# Substitutions in a nanobody modelled against an iron-sulfur cluster assembly accessory protein

The target is an iron-sulfur cluster assembly accessory protein from a Nitrospirota bacterium.

Target sequence: MLKISEVAAEKAKEILKAEGKEGWGLRIFIHGSGCCGPSYGMDIDEKAAEGDQTVETNGLKVFCDSEAFASLTDKEMDFIKTEQGEGFVINNVGGTAPSCGSGCSGCED

Starting nanobody, numbered sequentially along the chain: QVQLQESGGGSVQAGGSLTLSCAASGYTFRLYHMGWFRQAPGKENEGVAAIWGLSGTTTYADSVKGRFTISRDNAKDTVYLRMNSLKPEDTAIYYCASRNALNYRPGEYLYWGQGTQVTVSS

Modelled complex:
């Protein structure tokens, strides 16, 4: 099951409110595959589609299809700020994420 | 499918101004960070400016601070780069790029436009 930090959940609810879609949820999906594992993306949806798994935490609903849900079982979503901007990230449980740009440990190239 | 299309490039004299536009489609625009990059002949790609989706947080390369302004219009799914006080050194192909707010590799831009030429003559 995907873990979602309190900060990430609050930021996601902020986005839904700004879109005028309070009460909607986030959809997390697999965008593609890379050498460091799946690439994830997010969008917003009003409700779960047929066959979706739904996670609710901190007042945030999250929808994923069964493939994405299984892939996220050992992951956590957080919200970070960097000098390049702000963003959501998905890390392995335990907080050890590879650096972007120069490649993932053990899977580069 | 996600598409990014730049426009607004052209030729201008030094000290002049241009505004670039990048129209996005195929995704929920507010959920994407947007950035402008440029590549001058014989040089590597350089980040110019970036803007966060809903917060509107902006960052700029030191070489353009105070002269360039990035903005976005979430109702039109468009990001802009207003370039003032242009210098010959600003001559480059300018690219619009985006990345999803949920990105396993922070800083990586996944979608790119085809570029628009900006030429600044002295």
């Amino acid at each position: 099951m995907l873990k979602i930090s309190e900060v990430a959940a609050e930021k996601a609810k902020e986005i839904l409110k700004a879109e005028g879609k309070e009460g909607w949820g986030l959809r997390i999906f697999i965008h593609g595959s890379g050498c460091c594992g799946p690439s994830y993306g997010m969008d917003i949806d009003e409700k779960a589609a047929e066959g979706d798994q739904t996670v609710e935490t901190n007042g945030l609903k999250v929808f994923c299809d069964s493939e994405a849900f299984a892939s996220l079982t050992d992951k956590e979503m957080d919200f970070i700020k960097t000098e390049q901007g702000e963003g959501f990230v998905i890390n392995n449980v335990g907080g050890t994420a590879p650096s972007c740009g120069s490649g993932c440990s053990g899977c580069e190239d | 499918q996600v598409q990014l299309q730049e426009s607004g490039g052209g030729s201008v004299q030094a000290g002049g101004s241009l505004t670039l536009s990048c129209a996005a489609s195929g995704y929920t625009f507010r959920l994407y960070h947007m950035g402008w990059f440029r590549q001058a002949p014989g040089k590597e790609n350089e980040g110019v400016a970036a803007i966060w989706g809903l917060s509107g947080t902006t960052t700029y390369a030191d070489s353009v601070k105070g002269r360039f302004t990035i903005s976005r219009d979430n109702a039109k799914d468009t990001v802009y780069l207003r370039m003032n006080s242009l210098k010959p050194e600003d001559t480059a192909i300018y690219y619009c790029a985006s990345r999803n707010a949920l990105n396993y590799r922070p800083g990586e831009y996944l979608y790119w436009g085809q570029g628009t030429q900006v030429t600044v003559s002295s």

All structures and binding outcomes here are computed predictions, not measurements.

## Round 1

Status of serine in place of binder Asn103: predicted affinity is retained from the parent, here the starting design. Both residues hydrogen-bond to target Phe88, backbone to backbone, which probably explains why this CDR3 side chain can change. Binder Tyr104 gains contact with target Tyr40, but the substitution is not carried forward.

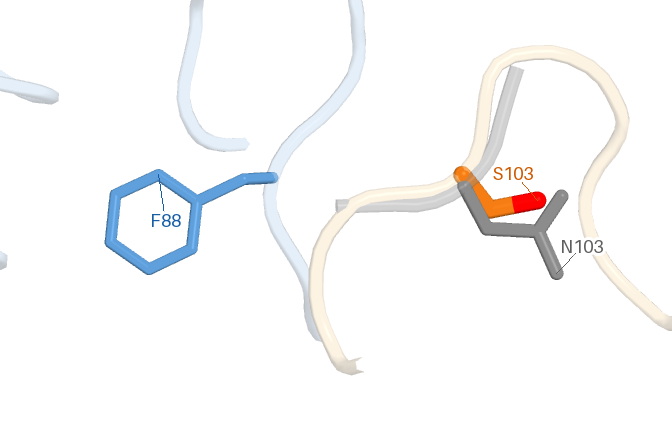
Serine in place of Asn103 near target Phe88, with the old side chain gray, the new one orange and target residues blue. Throughout, dashed lines are the polar contacts of just the one model drawn; a bond that most other predictions lack is treated as absent in the text.

## Round 2

With valine in place of binder Thr57 and methionine in place of Leu102, the predicted binding outlook is likely neutral. Neither residue at CDR2 position 57 touches the target steadily. In CDR3, Leu102 sits against a largely hydrophobic patch formed by target Ile28, Tyr40, Gly41, Met42, Met77, Phe88 and Ile90. Methionine, also nonpolar and similar in size, keeps all but Met77, while binder Tyr111 loses its contacts with target His31. The parent is unchanged.

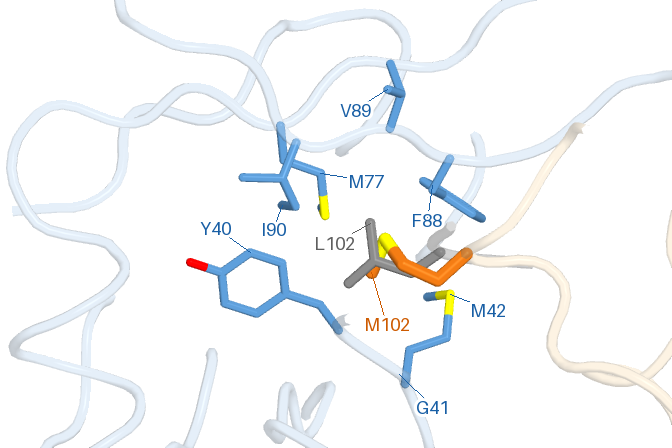
Methionine in place of Leu102, with target Tyr40, Met42, Met77, Phe88 and Ile90.

## Round 3

For histidine in place of binder Leu31, the modelled consequence is that binding worsens. This CDR1 leucine rests on target Ile15, Met42 and Asp43, whereas the variant cannot be placed reliably on the target. A polar ring may be a poor partner for the nonpolar isoleucine and methionine. Leucine stays.

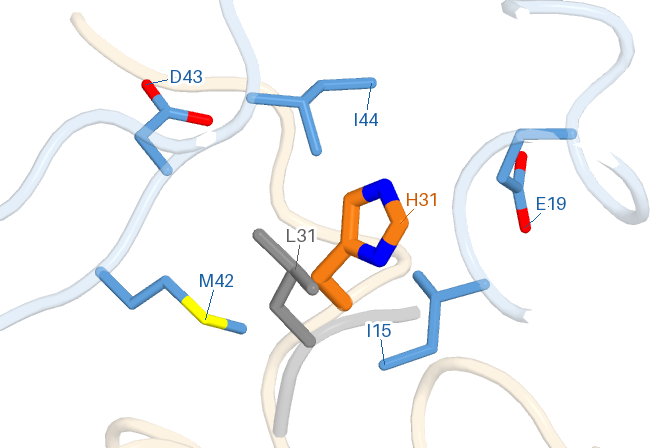
Histidine in place of Leu31, with target Ile15, Met42 and Asp43.

## Round 4

Status of histidine in place of both binder Arg30 and Asn100: predicted affinity is diminished versus the parent. Arg30 in CDR1 lies against target Ala18 and forms a salt bridge with Glu19. Asn100 in CDR3 touches target Gly41 and hydrogen-bonds to the Met42 backbone.

The variant's position on the target is uncertain. Mostly uncharged histidine could weaken the salt bridge, or its ring could fit badly against the target backbone, but the two effects cannot be separated. Neither substitution is kept.

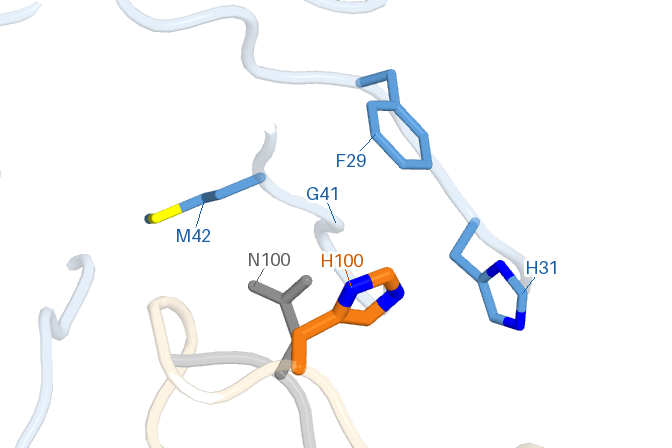
Histidine in place of Asn100, with target Phe29, His31, Gly41 and Met42.

## Round 5

With valine in place of binder Ala101 and tyrosine in place of Leu110, the predicted binding outlook is likely positive. Valine preserves alanine's backbone hydrogen bond with target Phe88 and adds nonpolar packing against Met42 and Phe88. Tyrosine touches target His31, as leucine does, and also hydrogen-bonds to its backbone.

Elsewhere, binder Leu31 reaches target Ile44, and binder Tyr111 loses its hydrogen bond to target His31. Either CDR3 substitution could supply the gain, and both enter the new parent.

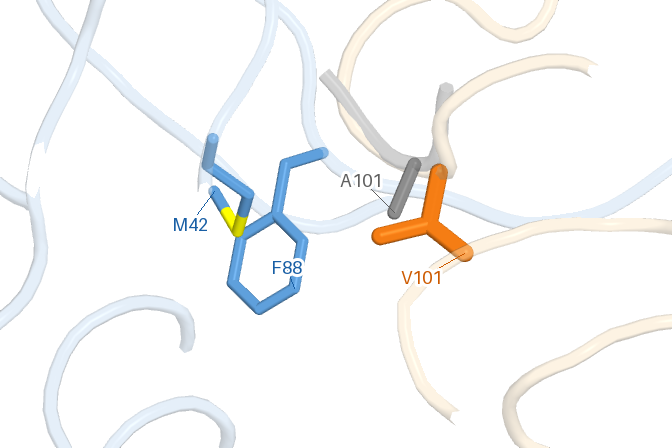
Valine in place of Ala101, with target Met42 and Phe88.

## Round 6

For arginine in place of binder Tyr32 and methionine in place of Asn100, the computed consequence is that binding worsens. Tyr32 in CDR1 grazes target Phe29, His31 and Met42, while arginine finds no stable partner. Methionine lacks asparagine's amide, loses the hydrogen bond to the target Met42 backbone and only brushes that strand.

Binder Leu31, Val101 and Leu102 also shed some packing, and new contacts from binder Tyr27 and Tyr111 evidently do not compensate. The lost amide is a plausible cause, although arginine may contribute. The parent stands.

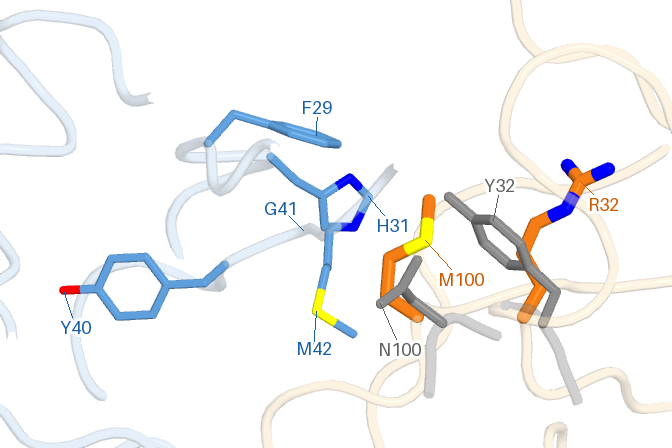
Methionine in place of Asn100 and arginine in place of Tyr32, with target Phe29, His31, Gly41 and Met42.

## Round 7

Status of serine in place of binder Gly107: modelled affinity is retained from the parent. Neither residue at this CDR3 position engages the target consistently, so the added hydroxyl appears to offer nothing. Binder Tyr104 loses contact with target Val89 at no evident cost. Glycine stays.

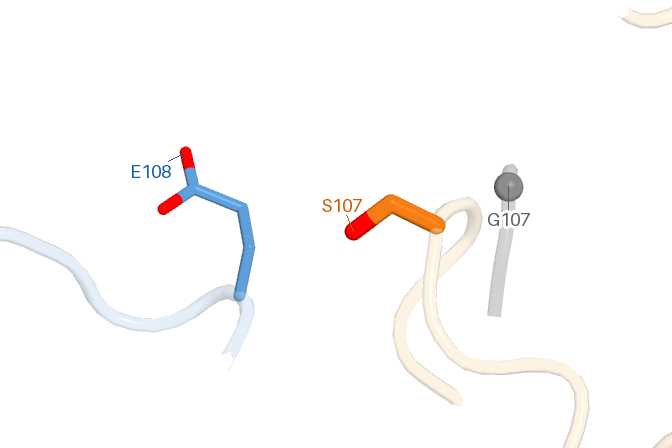
Serine in place of Gly107, with target Glu108.

## Round 8

With proline in place of binder Leu31 and arginine in place of Tyr110, the predicted binding outlook is strongly negative. In the parent, Leu31 contacts target Ile15, Met42, Asp43 and Ile44, and Tyr110 lies against target His31. The variant yields no dependable model of the complex. Proline shortens the nonpolar reach and constrains the CDR1 backbone, while arginine exchanges an aromatic ring for a flexible, charged chain. Either could be responsible, and both are dropped.

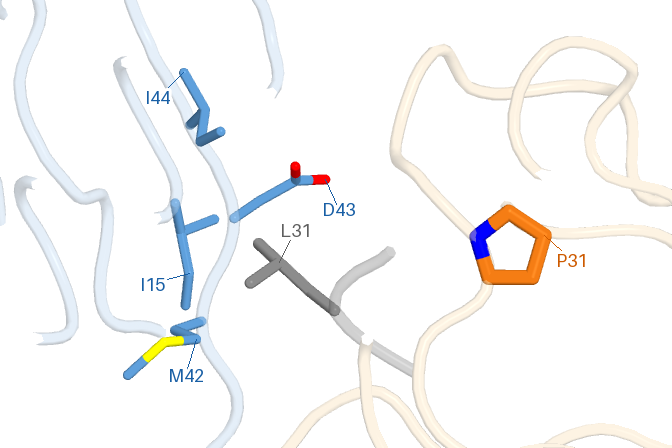
Proline in place of Leu31, overlaid on the parent's pose, with target Ile15, Met42, Asp43 and Ile44.

## Round 9

For glutamine in place of binder Asn100 and histidine in place of Gly107, the modelled consequence is that binding worsens. Glutamine carries the same amide one carbon farther out, and it bonds to the backbone of target Tyr40 instead of Met42. Binder Leu31, Val101 and Leu102 lose target Ile44, Met42 and Met77, respectively, although binder Thr28 picks up Ile44.

Position 107 still has no steady partner, so the longer side chain at 100 is the likelier cause, though it is not tested alone. The parent is unchanged.

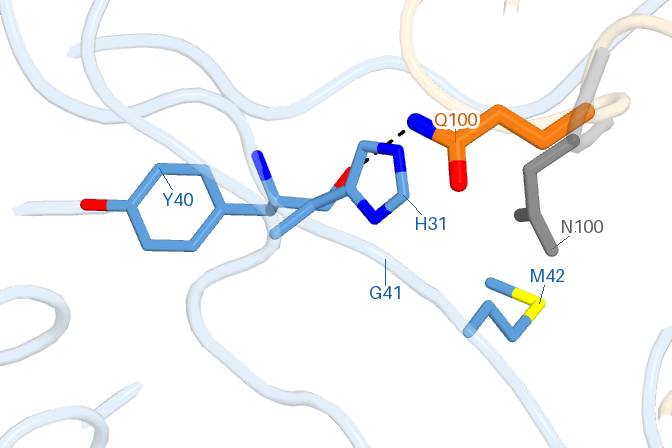
Glutamine in place of Asn100, with target Tyr40, Gly41 and Met42.

## Round 10

Status of lysine in place of binder Thr28 and glycine in place of Leu102: predicted affinity is greatly diminished versus the parent. Thr28 in CDR1 touches target Glu19 and hydrogen-bonds to Asp43 through both backbone and side chain. No reliable arrangement emerges for the variant. Glycine removes the side chain that covers the hydrophobic patch, and the long lysine may fail to reproduce threonine's short-range bonds despite the nearby acidic residues. Neither is kept.

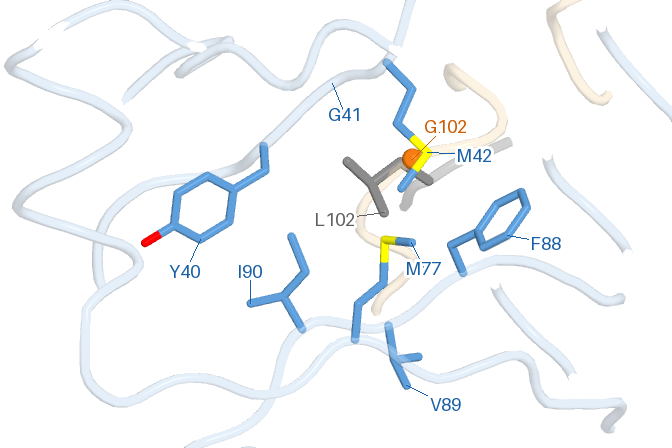
Glycine in place of Leu102, with target Tyr40, Met42, Met77, Phe88 and Ile90.

## Round 11

With tryptophan in place of binder Leu102, the computed binding outlook is strongly negative. Leucine fits among target Tyr40, Met42, Met77, Phe88 and Ile90, whereas the variant cannot be positioned with confidence. Since methionine is tolerated in round 2, the rigid indole is probably too bulky for a site that accepts medium-sized nonpolar chains. Leucine stays.

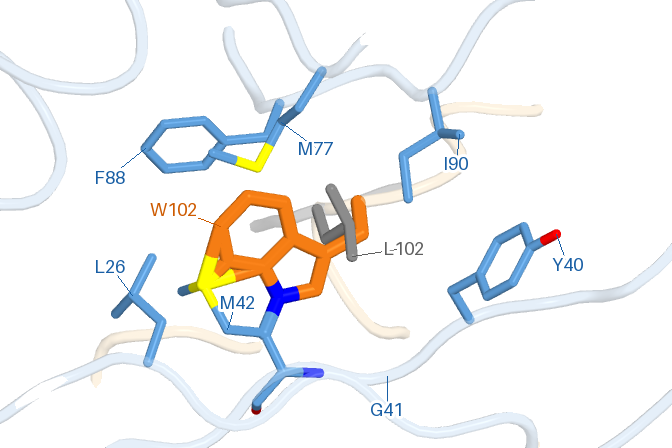
Tryptophan in place of Leu102, with target Leu26, Tyr40, Met42, Met77, Phe88 and Ile90.

## Round 12

For asparagine in place of both binder Trp52 and Ser55, the predicted consequence is that binding improves. In CDR2, Trp52 lies on target Gln84 and Gly85, whereas Asn52 meets Gly85 and Glu86 and hydrogen-bonds to the Glu86 backbone. Asn55 rests against target Glu86 without the hydrogen bonds that serine makes there.

Binder Leu54 gains target Glu86 and Gly87, and binder Leu102 gains target Ile28, while binder Tyr104 loses some packing and Tyr110 a hydrogen bond. Removing the bulky indole may let CDR2 settle closer, but neither substitution can be credited alone. Both enter the new parent.

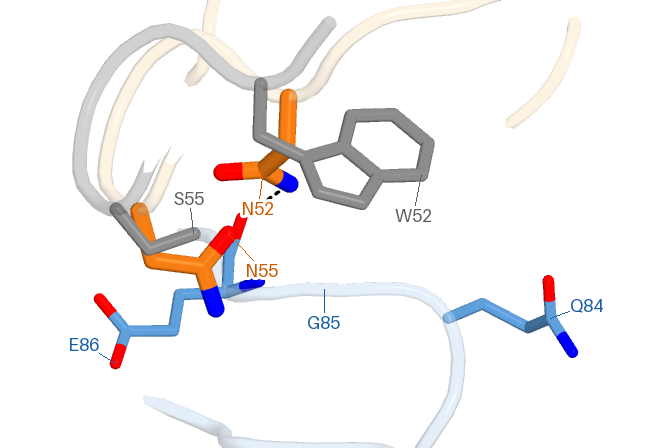
Asparagine in place of Trp52 and Ser55, with target Gln84, Gly85 and Glu86.

## Round 13

Status of serine in place of binder Asn52 and phenylalanine in place of Tyr110: predicted affinity is retained from the parent. Phenylalanine keeps tyrosine's contacts with target His31 and Ser39, suggesting that the ring suffices. Serine gives up asparagine's contacts with target Gly85 and Glu86, so these appear dispensable. Binder Val101 also loses its backbone bond to target Phe88, and binder Leu54 and Leu102 lose some packing. The contacts do not explain why these losses cost so little. The parent stands.

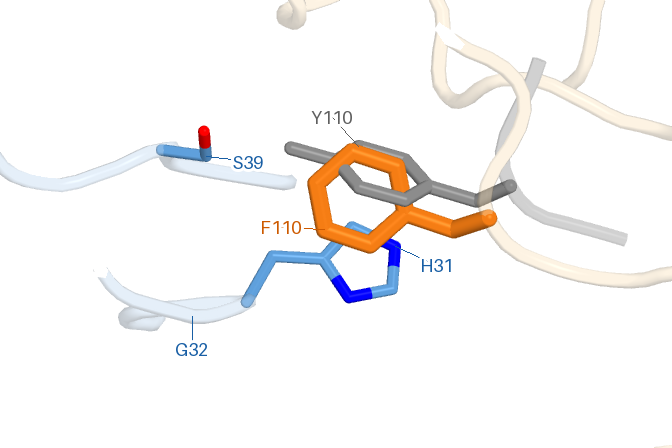
Phenylalanine in place of Tyr110, with target His31, Gly32 and Ser39.

## Round 14

With asparagine in place of binder Tyr32, the modelled binding outlook is likely positive. Tyrosine only skims target Phe29 and asparagine makes no lasting contact, so the benefit seems indirect. The backbone of binder Thr28 gains a hydrogen bond to target Asp43, and binder Arg105 gains one to the backbone of target Cys36. A smaller residue may allow CDR1 and CDR3 to adjust. This variant becomes the parent.

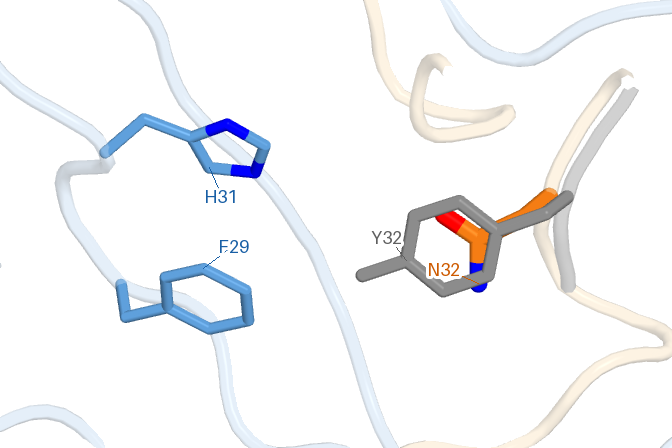
Asparagine in place of Tyr32, with target Phe29 and His31.

## Round 15

For tyrosine in place of binder Asn32 and methionine in place of Leu102, the computed consequence is that binding worsens. Tyrosine again grazes target Phe29, and the hydrogen bonds just gained by binder Thr28 and Arg105 disappear. Methionine keeps leucine's contacts except target Val89. Rounds 2 and 14 point to the reversal at position 32 as the likelier cause, without excluding a cost from methionine. Neither is kept.

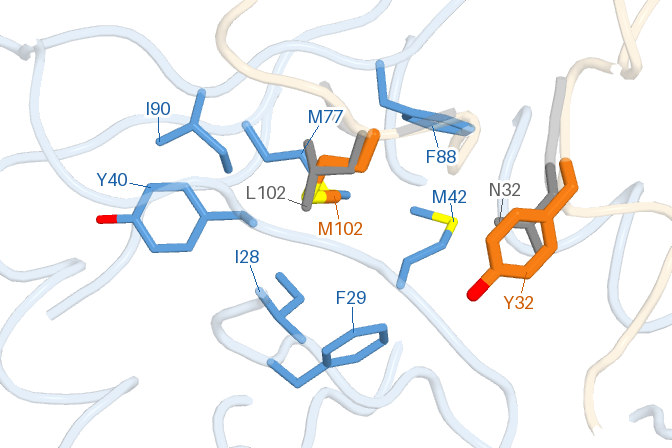
Methionine in place of Leu102 and tyrosine in place of Asn32, with target Phe29, Tyr40, Met42 and Phe88.

## Round 16

Status of leucine in place of binder Tyr104: predicted affinity is retained from the parent. This CDR3 tyrosine lies on target Pro98, whereas leucine meets target Tyr40 and Ile90. One nonpolar contact surface seems to replace another of similar value, and the parent is unchanged.

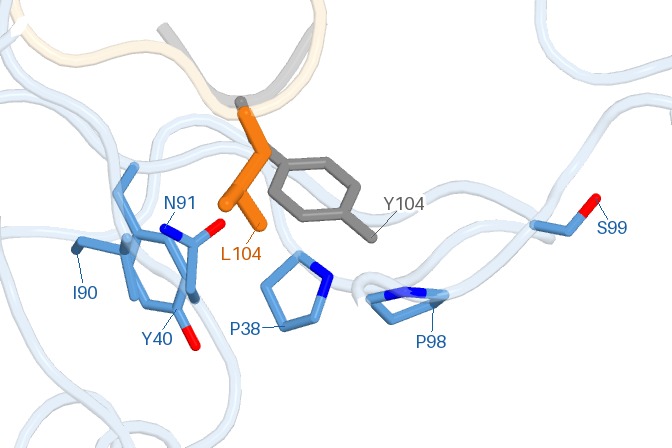
Leucine in place of Tyr104, with target Tyr40, Ile90 and Pro98.

## Final design and what the predictions favor

The best design arises in round 14 and carries Asn32, Asn52, Asn55, Val101 and Tyr110. Its predicted binding is far better than that of the starting design, and its interface is modelled with moderate confidence.

Final sequence: QVQLQESGGGSVQAGGSLTLSCAASGYTFRLNHMGWFRQAPGKENEGVAAINGLNGTTTYADSVKGRFTISRDNAKDTVYLRMNSLKPEDTAIYYCASRNVLNYRPGEYYYWGQGTQVTVSS

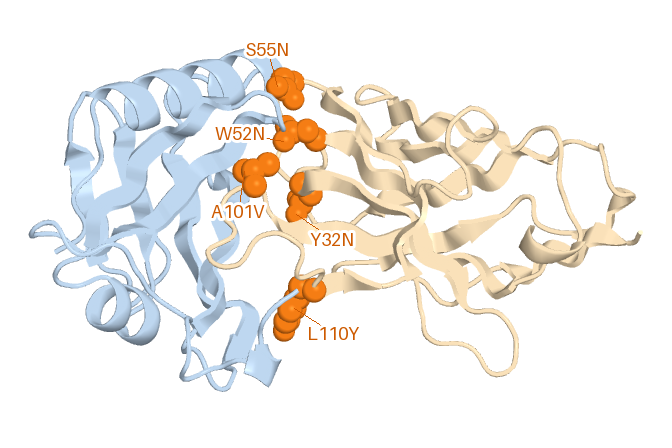
The final complex, with the target pale blue, the binder pale orange and side chains that differ from the start as orange spheres.

The predictions favor an interface centered on CDR3. Binder position 102 suits a medium-sized nonpolar chain, leucine or possibly methionine, in the patch around target Met42 and Phe88. Beside it, the short amide of Asn100 bonds to the target backbone and Val101 adds compact packing, while an aromatic ring at 110 meets target His31.

In CDR1, the favored design keeps the Thr28 hydroxyl at target Asp43, the Arg30 charge at target Glu19 and nonpolar Leu31 against target Ile15 and Met42. Smaller polar residues are favored over the original aromatics at 32 and, together with Asn55, at 52. Positions 103, 104 and 107 tolerate the single substitutions tried.

The models argue most directly against tryptophan at binder position 102 and histidine at 31. Paired substitutions also caution against glycine at 102, proline at 31 and larger side chains at 100, although their partners may share the blame.